# Mutating a minibinder against a BON domain-containing protein

The target, a BON domain-containing protein from a Planctomycetaceae bacterium: MTAIALEYAKRQTNKHPHAVREDQEEEFLRQEMKRNVQAALHGTGFHELRRVDVLGEEGHVTLDGTVSRYYLKQVAQTVAHKLEGVRSVTNRIRVLQRNRVEATG

The starting design, an 82-residue minibinder: DESIEEHIAFAKELYSLLKKRPGKKFRKLRPIFLNIIADVLGIHIKHHHHHHHDDDEEIIQKLNKKFQEFILKLLEVQKEEQ

Predicted starting complex, target first:
Amino acid sequence: MTAIALEYAKRQTNKHPHAVREDQEEEFLRQEMKRNVQAALHGTGFHELRRVDVLGEEGHVTLDGTVSRYYLKQVAQTVAHKLEGVRSVTNRIRVLQRNRVEATG
Amino acid sequence: DESIEEHIAFAKELYSLLKKRPGKKFRKLRPIFLNIIADVLGIHIKHHHHHHHDDDEEIIQKLNKKFQEFILKLLEVQKEEQ
């Protein structure tokens, strides 16, 4: 009787620690995906993309922020979408076009 | 958000960027991009002639794919031209 009760208690303790650890692993993977997307945006050489906000959840990435040109919005989506583990990209980047003359300079 | 008008604006801005970039490999990108522009213009003409918005989503998805492929080539050339 006592040995059976101890065995049951050990089994319950082991199950609960695994659930907590799995939550921490999910958060680590989300932060790692965010860092990888941010690094890819930085690696484009387009300075404005460094200010783009990145939100990630289960292989779904949301991009948010403001850029000055439409092509910058598409560059951000392209580099984020090609990363391993990214299944979809929602692009909420806004284009605030202030000066058309600079596009020709 | 990804309307045909936005694709036209994207094409104009990106071509202007290409014209400013020196180097042989950037010049090779120009005809590739002009073919994409021709596709955009052809779609615009058909859209005016035939109808309706029913096929717009499929057409826009094809344009997005073409632009994404071009962006990857542009980024590759940027690494090579340093």
């Amino acid at each position: 009787m006592t040995a059976i009760a101890l065995e049951y208690a050990k089994r319950q303790t082991n199950k609960h620690p695994h659930a907590v650890r799995e939550d921490q692993e999910e958060e680590f993977l989300r932060q790692e995906m965010k860092r990888n997307v941010q690094a890819a945006l930085h690696g484009t050489g387009f300075h404005e993309l460094r200010r783009v906000d990145v939100l990630g959840e289960e292989g779904h990435v949301t991009l948010d922020g403001t850029v000055s040109r439409y092509y910058l919005k598409q560059v951000a989506q392209t580099v984020a979408h090609k990363l391993e583990g990214v299944r979809s990209v929602t692009n909420r980047i806004r284009v605030l076009q202030r000066n058309r003359v600079e596009a020709t300079g | 958000d990804e309307s045909i008008e936005e694709h036209i604006a994207f094409a104009k801005e990106l071509y202007s960027l290409l014209k400013k970039r020196p180097g042989k490999k950037f010049r090779k990108l120009r005809p590739i991009f002009l073919n994409i522009i021709a596709d955009v213009l052809g779609i615009h003409i058909k859209h005016h002639h035939h109808h309706h918005h029913d096929d717009d989503e499929e057409i826009i998805q094809k344009l997005n794919k073409k632009f994404q492929e071009f962006i990857l080539k542009l980024l590759e050339v940027q690494k090579e031209e340093q």

The site is mostly helical. The binder's first helix lies against target Tyr70 and Tyr71, with the loop residues Phe46, Arg69 and Gln97 nearby. Its third helix runs along target Gln74, Val75, Thr78 and Lys82 and reaches Thr44.

Every structure and binding outcome here is a prediction from computer models, not a measurement. Each mutant is made from and compared with the baseline, the best design so far, and all mutations are in the binder.

1. The first mutant combines F10N and E13I in helix 1. Phe10 rests against target Tyr70, Tyr71 and Gln74. Glu13 touches target Arg69 and both tyrosines, and hydrogen-bonds to Gln97 and the Tyr70 backbone. Predicted affinity decreases sharply, and no reliable bound arrangement emerges. Isoleucine cannot make glutamate's side-chain hydrogen bonds, and asparagine is a polar neighbor for aromatic rings, so either could be responsible.

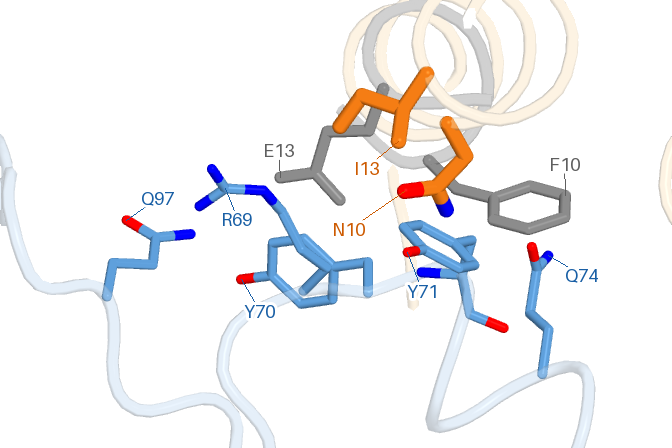
Binder mutations E13I and F10N near target Arg69, Tyr70, Tyr71, Gln74 and Gln97, with old side chains in gray, new ones in orange and target residues in blue. Here and below, any dashes link polar atoms that lie close in one sampled model; the text follows the consensus of the predictions, so the two can differ.

2. E2V changes a loop residue that only grazes target Gln74 and Gln77, while L17K replaces a helix 1 leucine nestled against target Phe46 and Tyr71. This mutant is expected to be a much weaker binder, and its placement on the target is uncertain. A charge pushed against two aromatic rings is the likelier cause, though E2V may contribute.

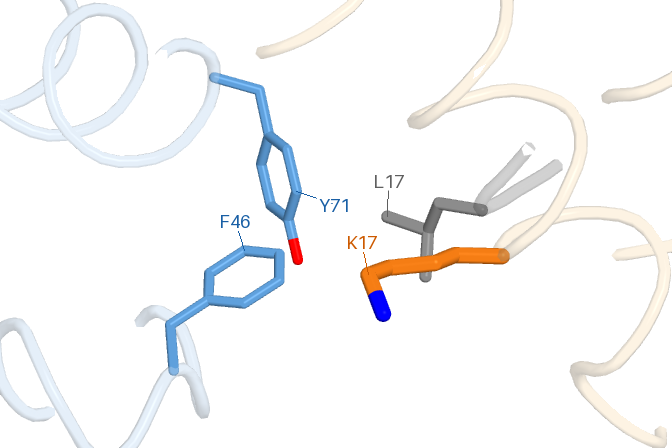
L17K beside target Phe46 and Tyr71.

3. Next come H7Y and F10A in helix 1 and Q68S in helix 3. His7 has no lasting target contact, Phe10 meets the target's two tyrosines and Gln74, and Gln68 leans on target Thr78. Predicted affinity increases greatly, and all three mutations enter the baseline. Tyr7 lies against target Gln74 and hydrogen-bonds to it, while Ala10 still touches both tyrosines. Ser68 adds a hydrogen bond to target Thr78, and binder Asn64 gains one to target Gln77. Smaller side chains may let the helices settle more snugly, but no single mutation can take the credit.

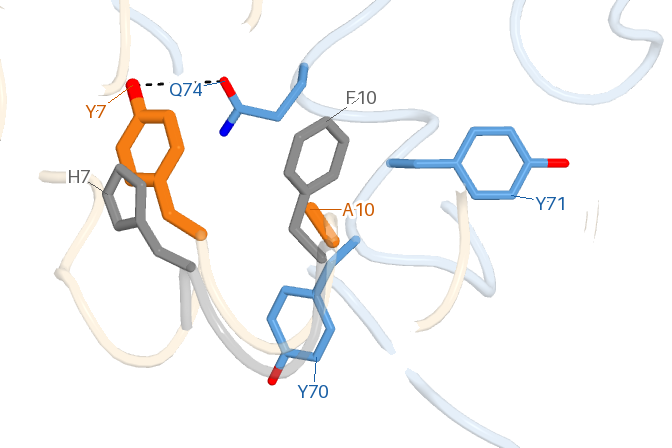
F10A and H7Y with target Tyr70, Tyr71 and Gln74.

4. D1T alters the terminal residue, which brushes target Asn91. E6F replaces a helix 1 glutamate that touches target Tyr70 and forms a salt bridge with Lys73. The pair is expected to help, and both are carried forward. Thr1 makes no steady contact, but Phe6 lies against target Tyr70 and Lys73, a lysine that also pairs with binder Glu2. Target Gln74 changes partners: Tyr7 largely lets go, Phe67 moves against it, and Ser68 and Asn64 hydrogen-bond to it, the latter leaving target Gln77. The new ring probably suits the tyrosine and the lysine's hydrocarbon stem.

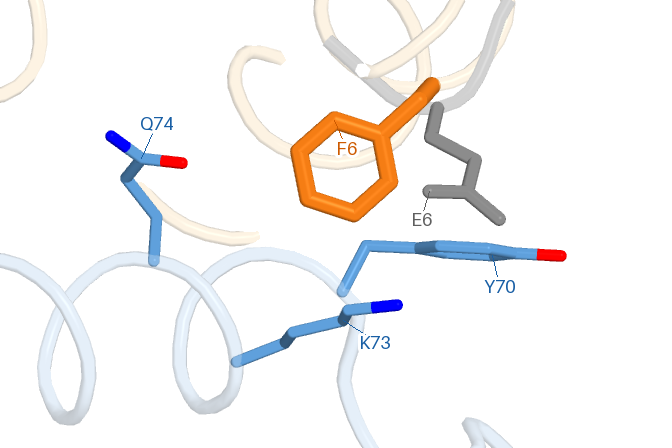
E6F among target Tyr70, Lys73 and Gln74.

5. S3E and I8L change residues with no regular target contact, and Q78R replaces a helix 3 glutamine that hydrogen-bonds to the backbone of target Thr44. Together they are expected to hurt badly. Arg78 keeps that bond and reaches target Phe46, but binder Leu17 loses Phe46, and Glu2 loses its salt bridge. Arginine may be displacing the leucine, although the contacts do not clearly account for so large a drop.

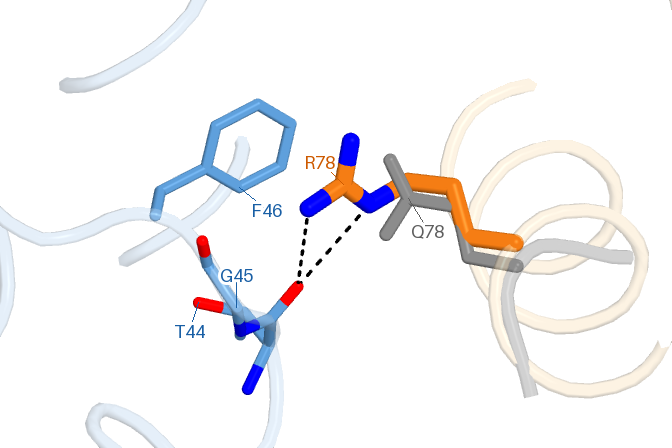
Q78R near target Thr44, Gly45 and Phe46.

6. F6E swaps the ring lying on target Tyr70 and Lys73 for the original glutamate. P22S and L34K, in a loop and helix 2, change residues without steady target contacts. Predicted affinity decreases. Glu6 regains its salt bridge, but the contacts around target Gln74 largely revert, with Asn64, Phe67 and Ser68 losing theirs. This suggests that the ring at position 6 helps seat helix 3.

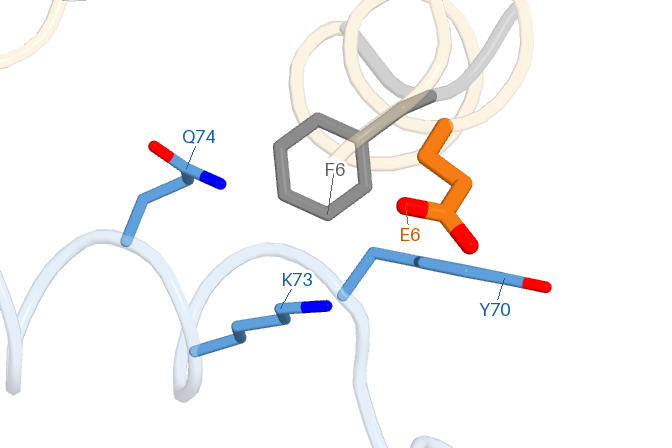
F6E with target Tyr70, Lys73 and Gln74.

7. This mutant carries F6L, L14Q and L75F. Phe6 contacts target Tyr70 and Lys73, Leu14 in helix 1 contacts target Tyr71, and Leu75 in helix 3 contacts target Thr44. A far weaker binder is expected, with no dependable model of the complex. Glutamine puts a polar group into a hydrophobic contact, and phenylalanine may crowd the threonine, but the three effects cannot be separated.

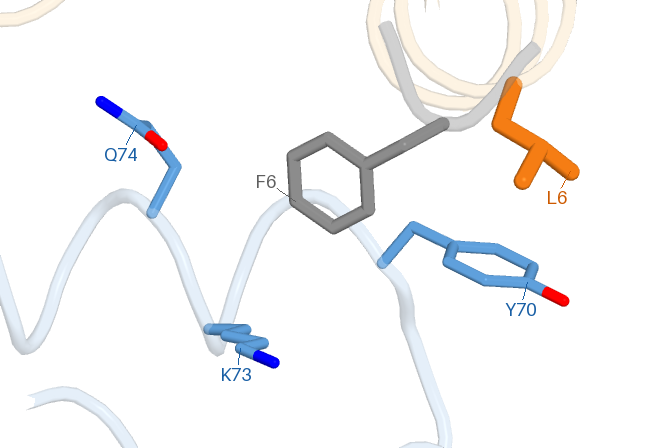
F6L, overlaid on the baseline's pose, near target Tyr70, Lys73 and Gln74.

8. S3E, at a loop position that makes no steady contact, joins F6E and A9Q, which replace two helix 1 residues touching target Tyr70. The combination is expected to hurt. Gln9 keeps its contact, and Glu6 takes over the salt bridge to target Lys73 from Glu2. Tyr7 returns to target Gln74 as Asn64 and Phe67 leave it. The resemblance to mutant 6 points to the missing Phe6 ring.

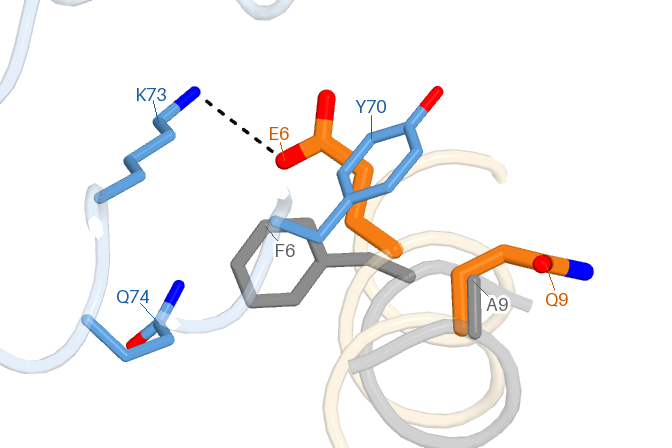
F6E and A9Q beside target Tyr70, Lys73 and Gln74.

9. F6M, Y7F and A10F all fall in helix 1, where Phe6 covers target Tyr70 and Lys73, Tyr7 skims Gln74, and Ala10 faces both tyrosines. Predicted affinity decreases steeply. Met6 holds only target Tyr70, and Phe7 has no lasting contact. Phe10 reaches target Gln74, while binder Phe67 loses that residue and Glu2 loses its salt bridge. A large ring at position 10 may compete with helix 3 for room, which would fit mutant 3, though neither mutant isolates this position.

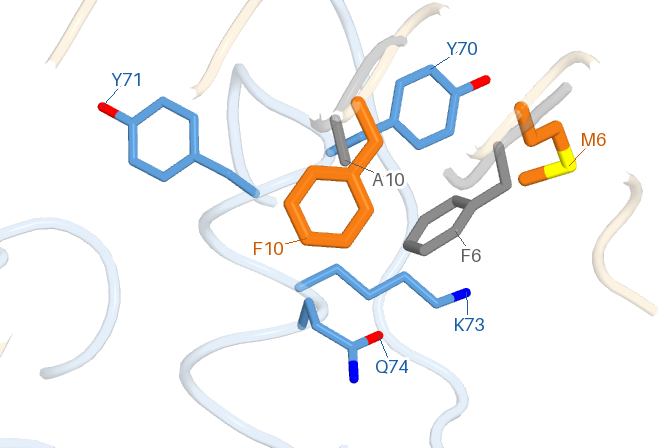
A10F and F6M with target Tyr70, Tyr71, Lys73 and Gln74.

10. Here A9Q, which replaces an alanine touching target Tyr70, is paired with L34K, away from the interface. Predicted affinity is essentially unchanged, and the baseline stays. Gln9 still touches the tyrosine, and Lys34 has no steady target partner. Both mutations appear tolerated, which strengthens the case against F6E in mutants 6 and 8.

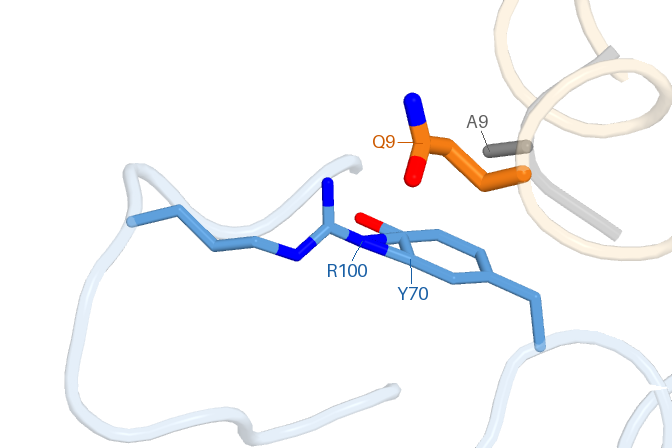
A9Q near target Tyr70 and Arg100.

11. L14F enlarges a residue resting on target Tyr71, and L72E puts a charge where a helix 3 leucine meets target Thr78 and Lys82. The result is expected to be a weaker binder. Both new residues keep the same neighbors, so contacts alone do not explain the loss. Glu72 forms no salt bridge with the lysine and may be shielded from water without compensation, or Phe14 may fit less well.

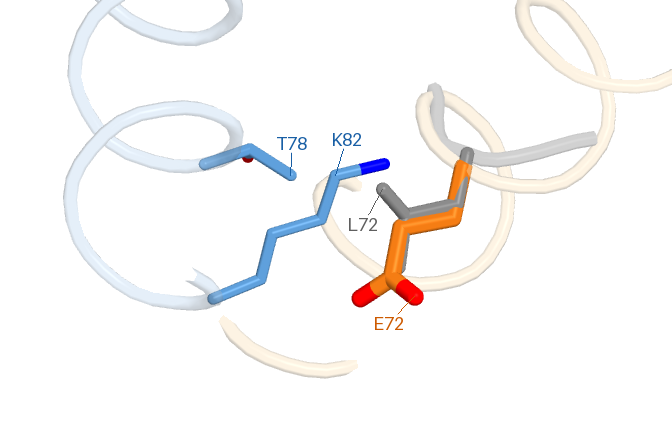
L72E next to target Thr78 and Lys82.

12. E13Y, L17V and F67N are made together. In this baseline, Glu13 hydrogen-bonds to target Gln97 and the backbone of both Tyr70 and Tyr71. Leu17 contacts target Phe46 and Tyr71, and Phe67 in helix 3 contacts Gln74. These mutations are expected to hurt severely, and no convincing complex is found. Tyrosine probably cannot reproduce the carboxylate's bonds, while the other two mutations shrink hydrophobic side chains at the interface.

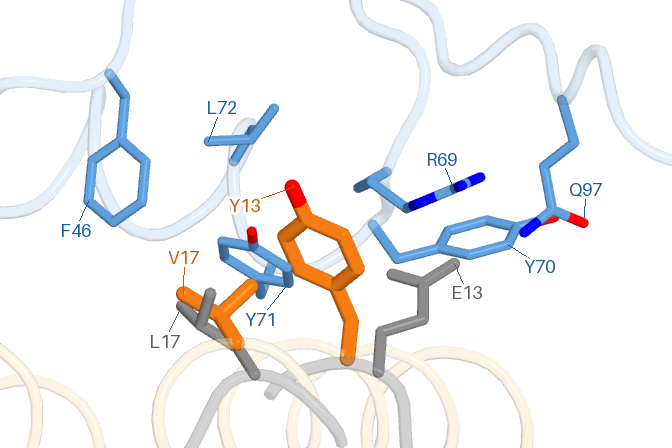
E13Y and L17V, overlaid on the baseline's pose, with target Phe46, Arg69, Tyr70, Tyr71, Leu72 and Gln97.

13. E2D shortens the partner of target Lys73, F6Q replaces the ring on target Tyr70 and Lys73, and E13L replaces the glutamate bonded to the target backbone. Predicted affinity decreases greatly, leaving the binding mode unresolved. Leucine, like isoleucine in mutant 1, has no side-chain acceptor for the backbone NH groups, though the other mutations may add to the loss.

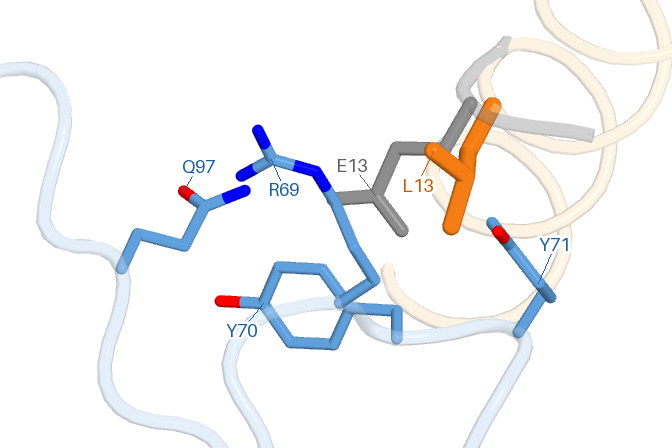
E13L, overlaid on the baseline's pose, near target Arg69, Tyr70, Tyr71 and Gln97.

14. F6E and Q78R act at opposite ends of the interface, where Phe6 meets target Tyr70 and Lys73 and Gln78 bonds to the target's Thr44 backbone. A weaker binder is expected. Glu6 replaces Glu2 as the partner of target Lys73, and Ser68 loses its bond to target Gln74. Arg78 again reaches target Phe46 as Leu17 leaves it. F6E could account for this decline, so the cost of arginine remains uncertain.

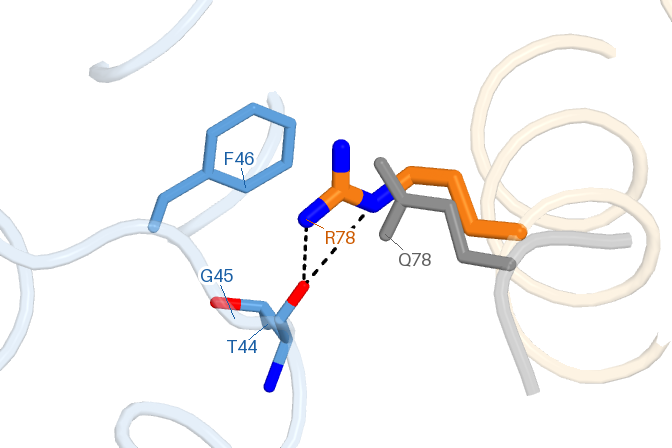
Q78R with target Thr44, Gly45 and Phe46.

15. F6L, E13R and L17V span helix 1, changing the ring on target Tyr70, the glutamate beside target Arg69 and the leucine on target Phe46. The set is expected to hurt a great deal, and the modeled placement is unreliable. Arginine donates hydrogen bonds where glutamate accepts them, and it would bring positive charge toward Arg69. The two smaller hydrophobic residues may also pack less well.

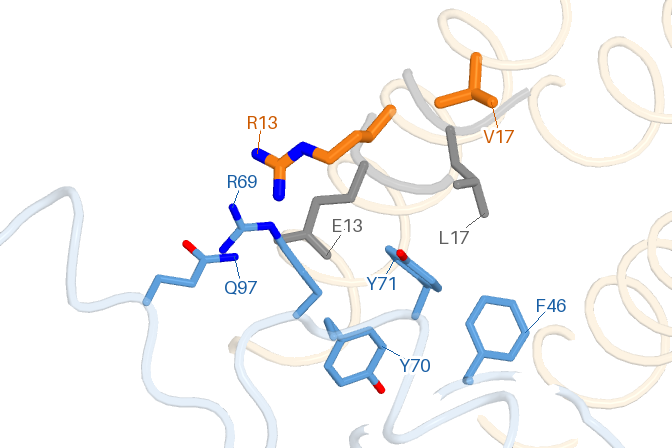
E13R and L17V among target Phe46, Arg69, Tyr70, Tyr71 and Gln97.

16. A9V enlarges the alanine on target Tyr70, and E13K reverses the charge of the residue bonded to target Gln97 and the tyrosine backbone. Predicted affinity decreases sharply. Val9 keeps its contact, but Lys13 makes none of glutamate's hydrogen bonds and sits close to the like-charged target Arg69. Binder Leu17 also slips off target Phe46. Lost bonds and repulsion at position 13 are the likely causes.

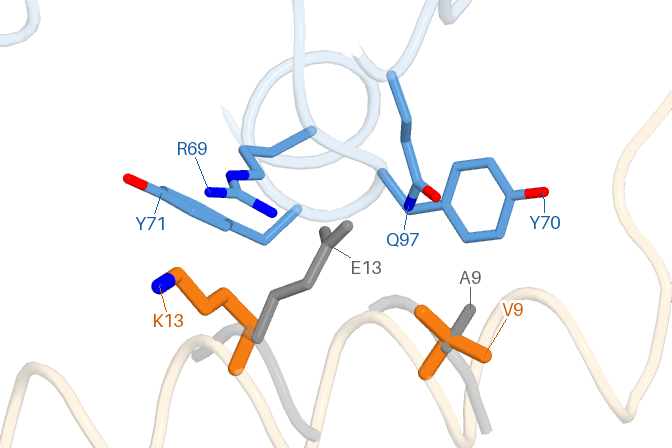
E13K and A9V near target Arg69, Tyr70, Tyr71 and Gln97.

17. E13F replaces the same hydrogen-bonding glutamate, while F67N and L75V shrink helix 3 residues touching target Gln74 and Thr44, respectively. This mutant is expected to be a far weaker binder, and it has no trustworthy bound structure. Phenylalanine might pack against the tyrosines, but it probably leaves their backbone without a partner. Reduced packing along helix 3 could compound the loss.

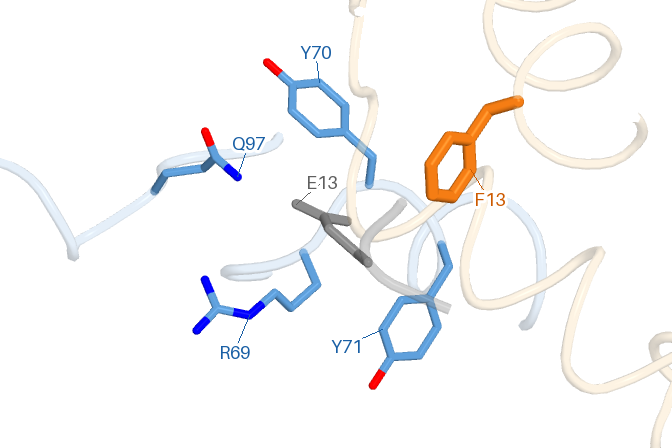
E13F, overlaid on the baseline's pose, with target Arg69, Tyr70, Tyr71 and Gln97.

The best design overall is mutant 4, which carries D1T, E6F, H7Y, F10A and Q68S. It is expected to be a much stronger binder than the starting design, and its interface is modeled with confidence.

Its sequence: TESIEFYIAAAKELYSLLKKRPGKKFRKLRPIFLNIIADVLGIHIKHHHHHHHDDDEEIIQKLNKKFSEFILKLLEVQKEEQ

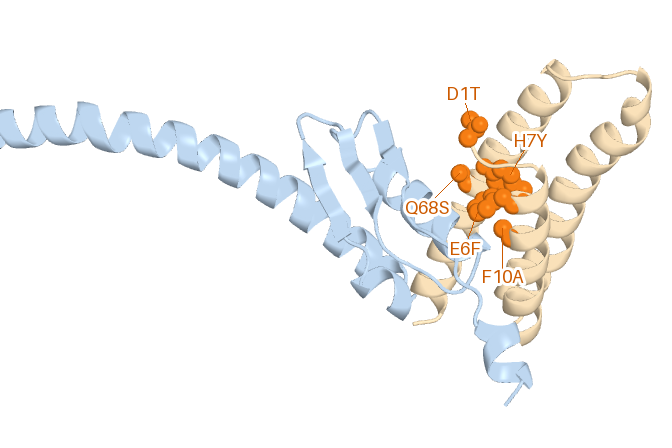
The whole final complex, with the target in pale blue, the binder in pale orange and side chains that differ from the start as orange spheres.

Above all, the predictions favor glutamate at binder position 13, beside target Arg69 and bonded to Gln97 and the backbone of Tyr70 and Tyr71. Every replacement, whether aliphatic, aromatic or positive, accompanies a large predicted loss, although none is tested alone. Around it, they favor phenylalanine at 6 for target Tyr70 and Lys73, a small residue at 10, and leucines at 14 and 17 for the target's Tyr71 and Phe46 patch. Binder Glu2 supplies the salt bridge to Lys73, and position 9 appears to accept glutamine as well as alanine.

On helix 3, the favored design offers Asn64 and Ser68 as hydrogen-bond partners for target Gln74, with the serine also bonding to Thr78. Hydrophobic residues at binder positions 67, 71, 72 and 75 cover target Gln74, Val75, Thr78, Lys82 and Thr44, and binder Gln78 bonds to the Thr44 backbone. The predictions argue against positive charge at 13 and glutamate at 6 and, more tentatively, against bulk at 10, polar or charged replacements for the interface leucines, and arginine at 78.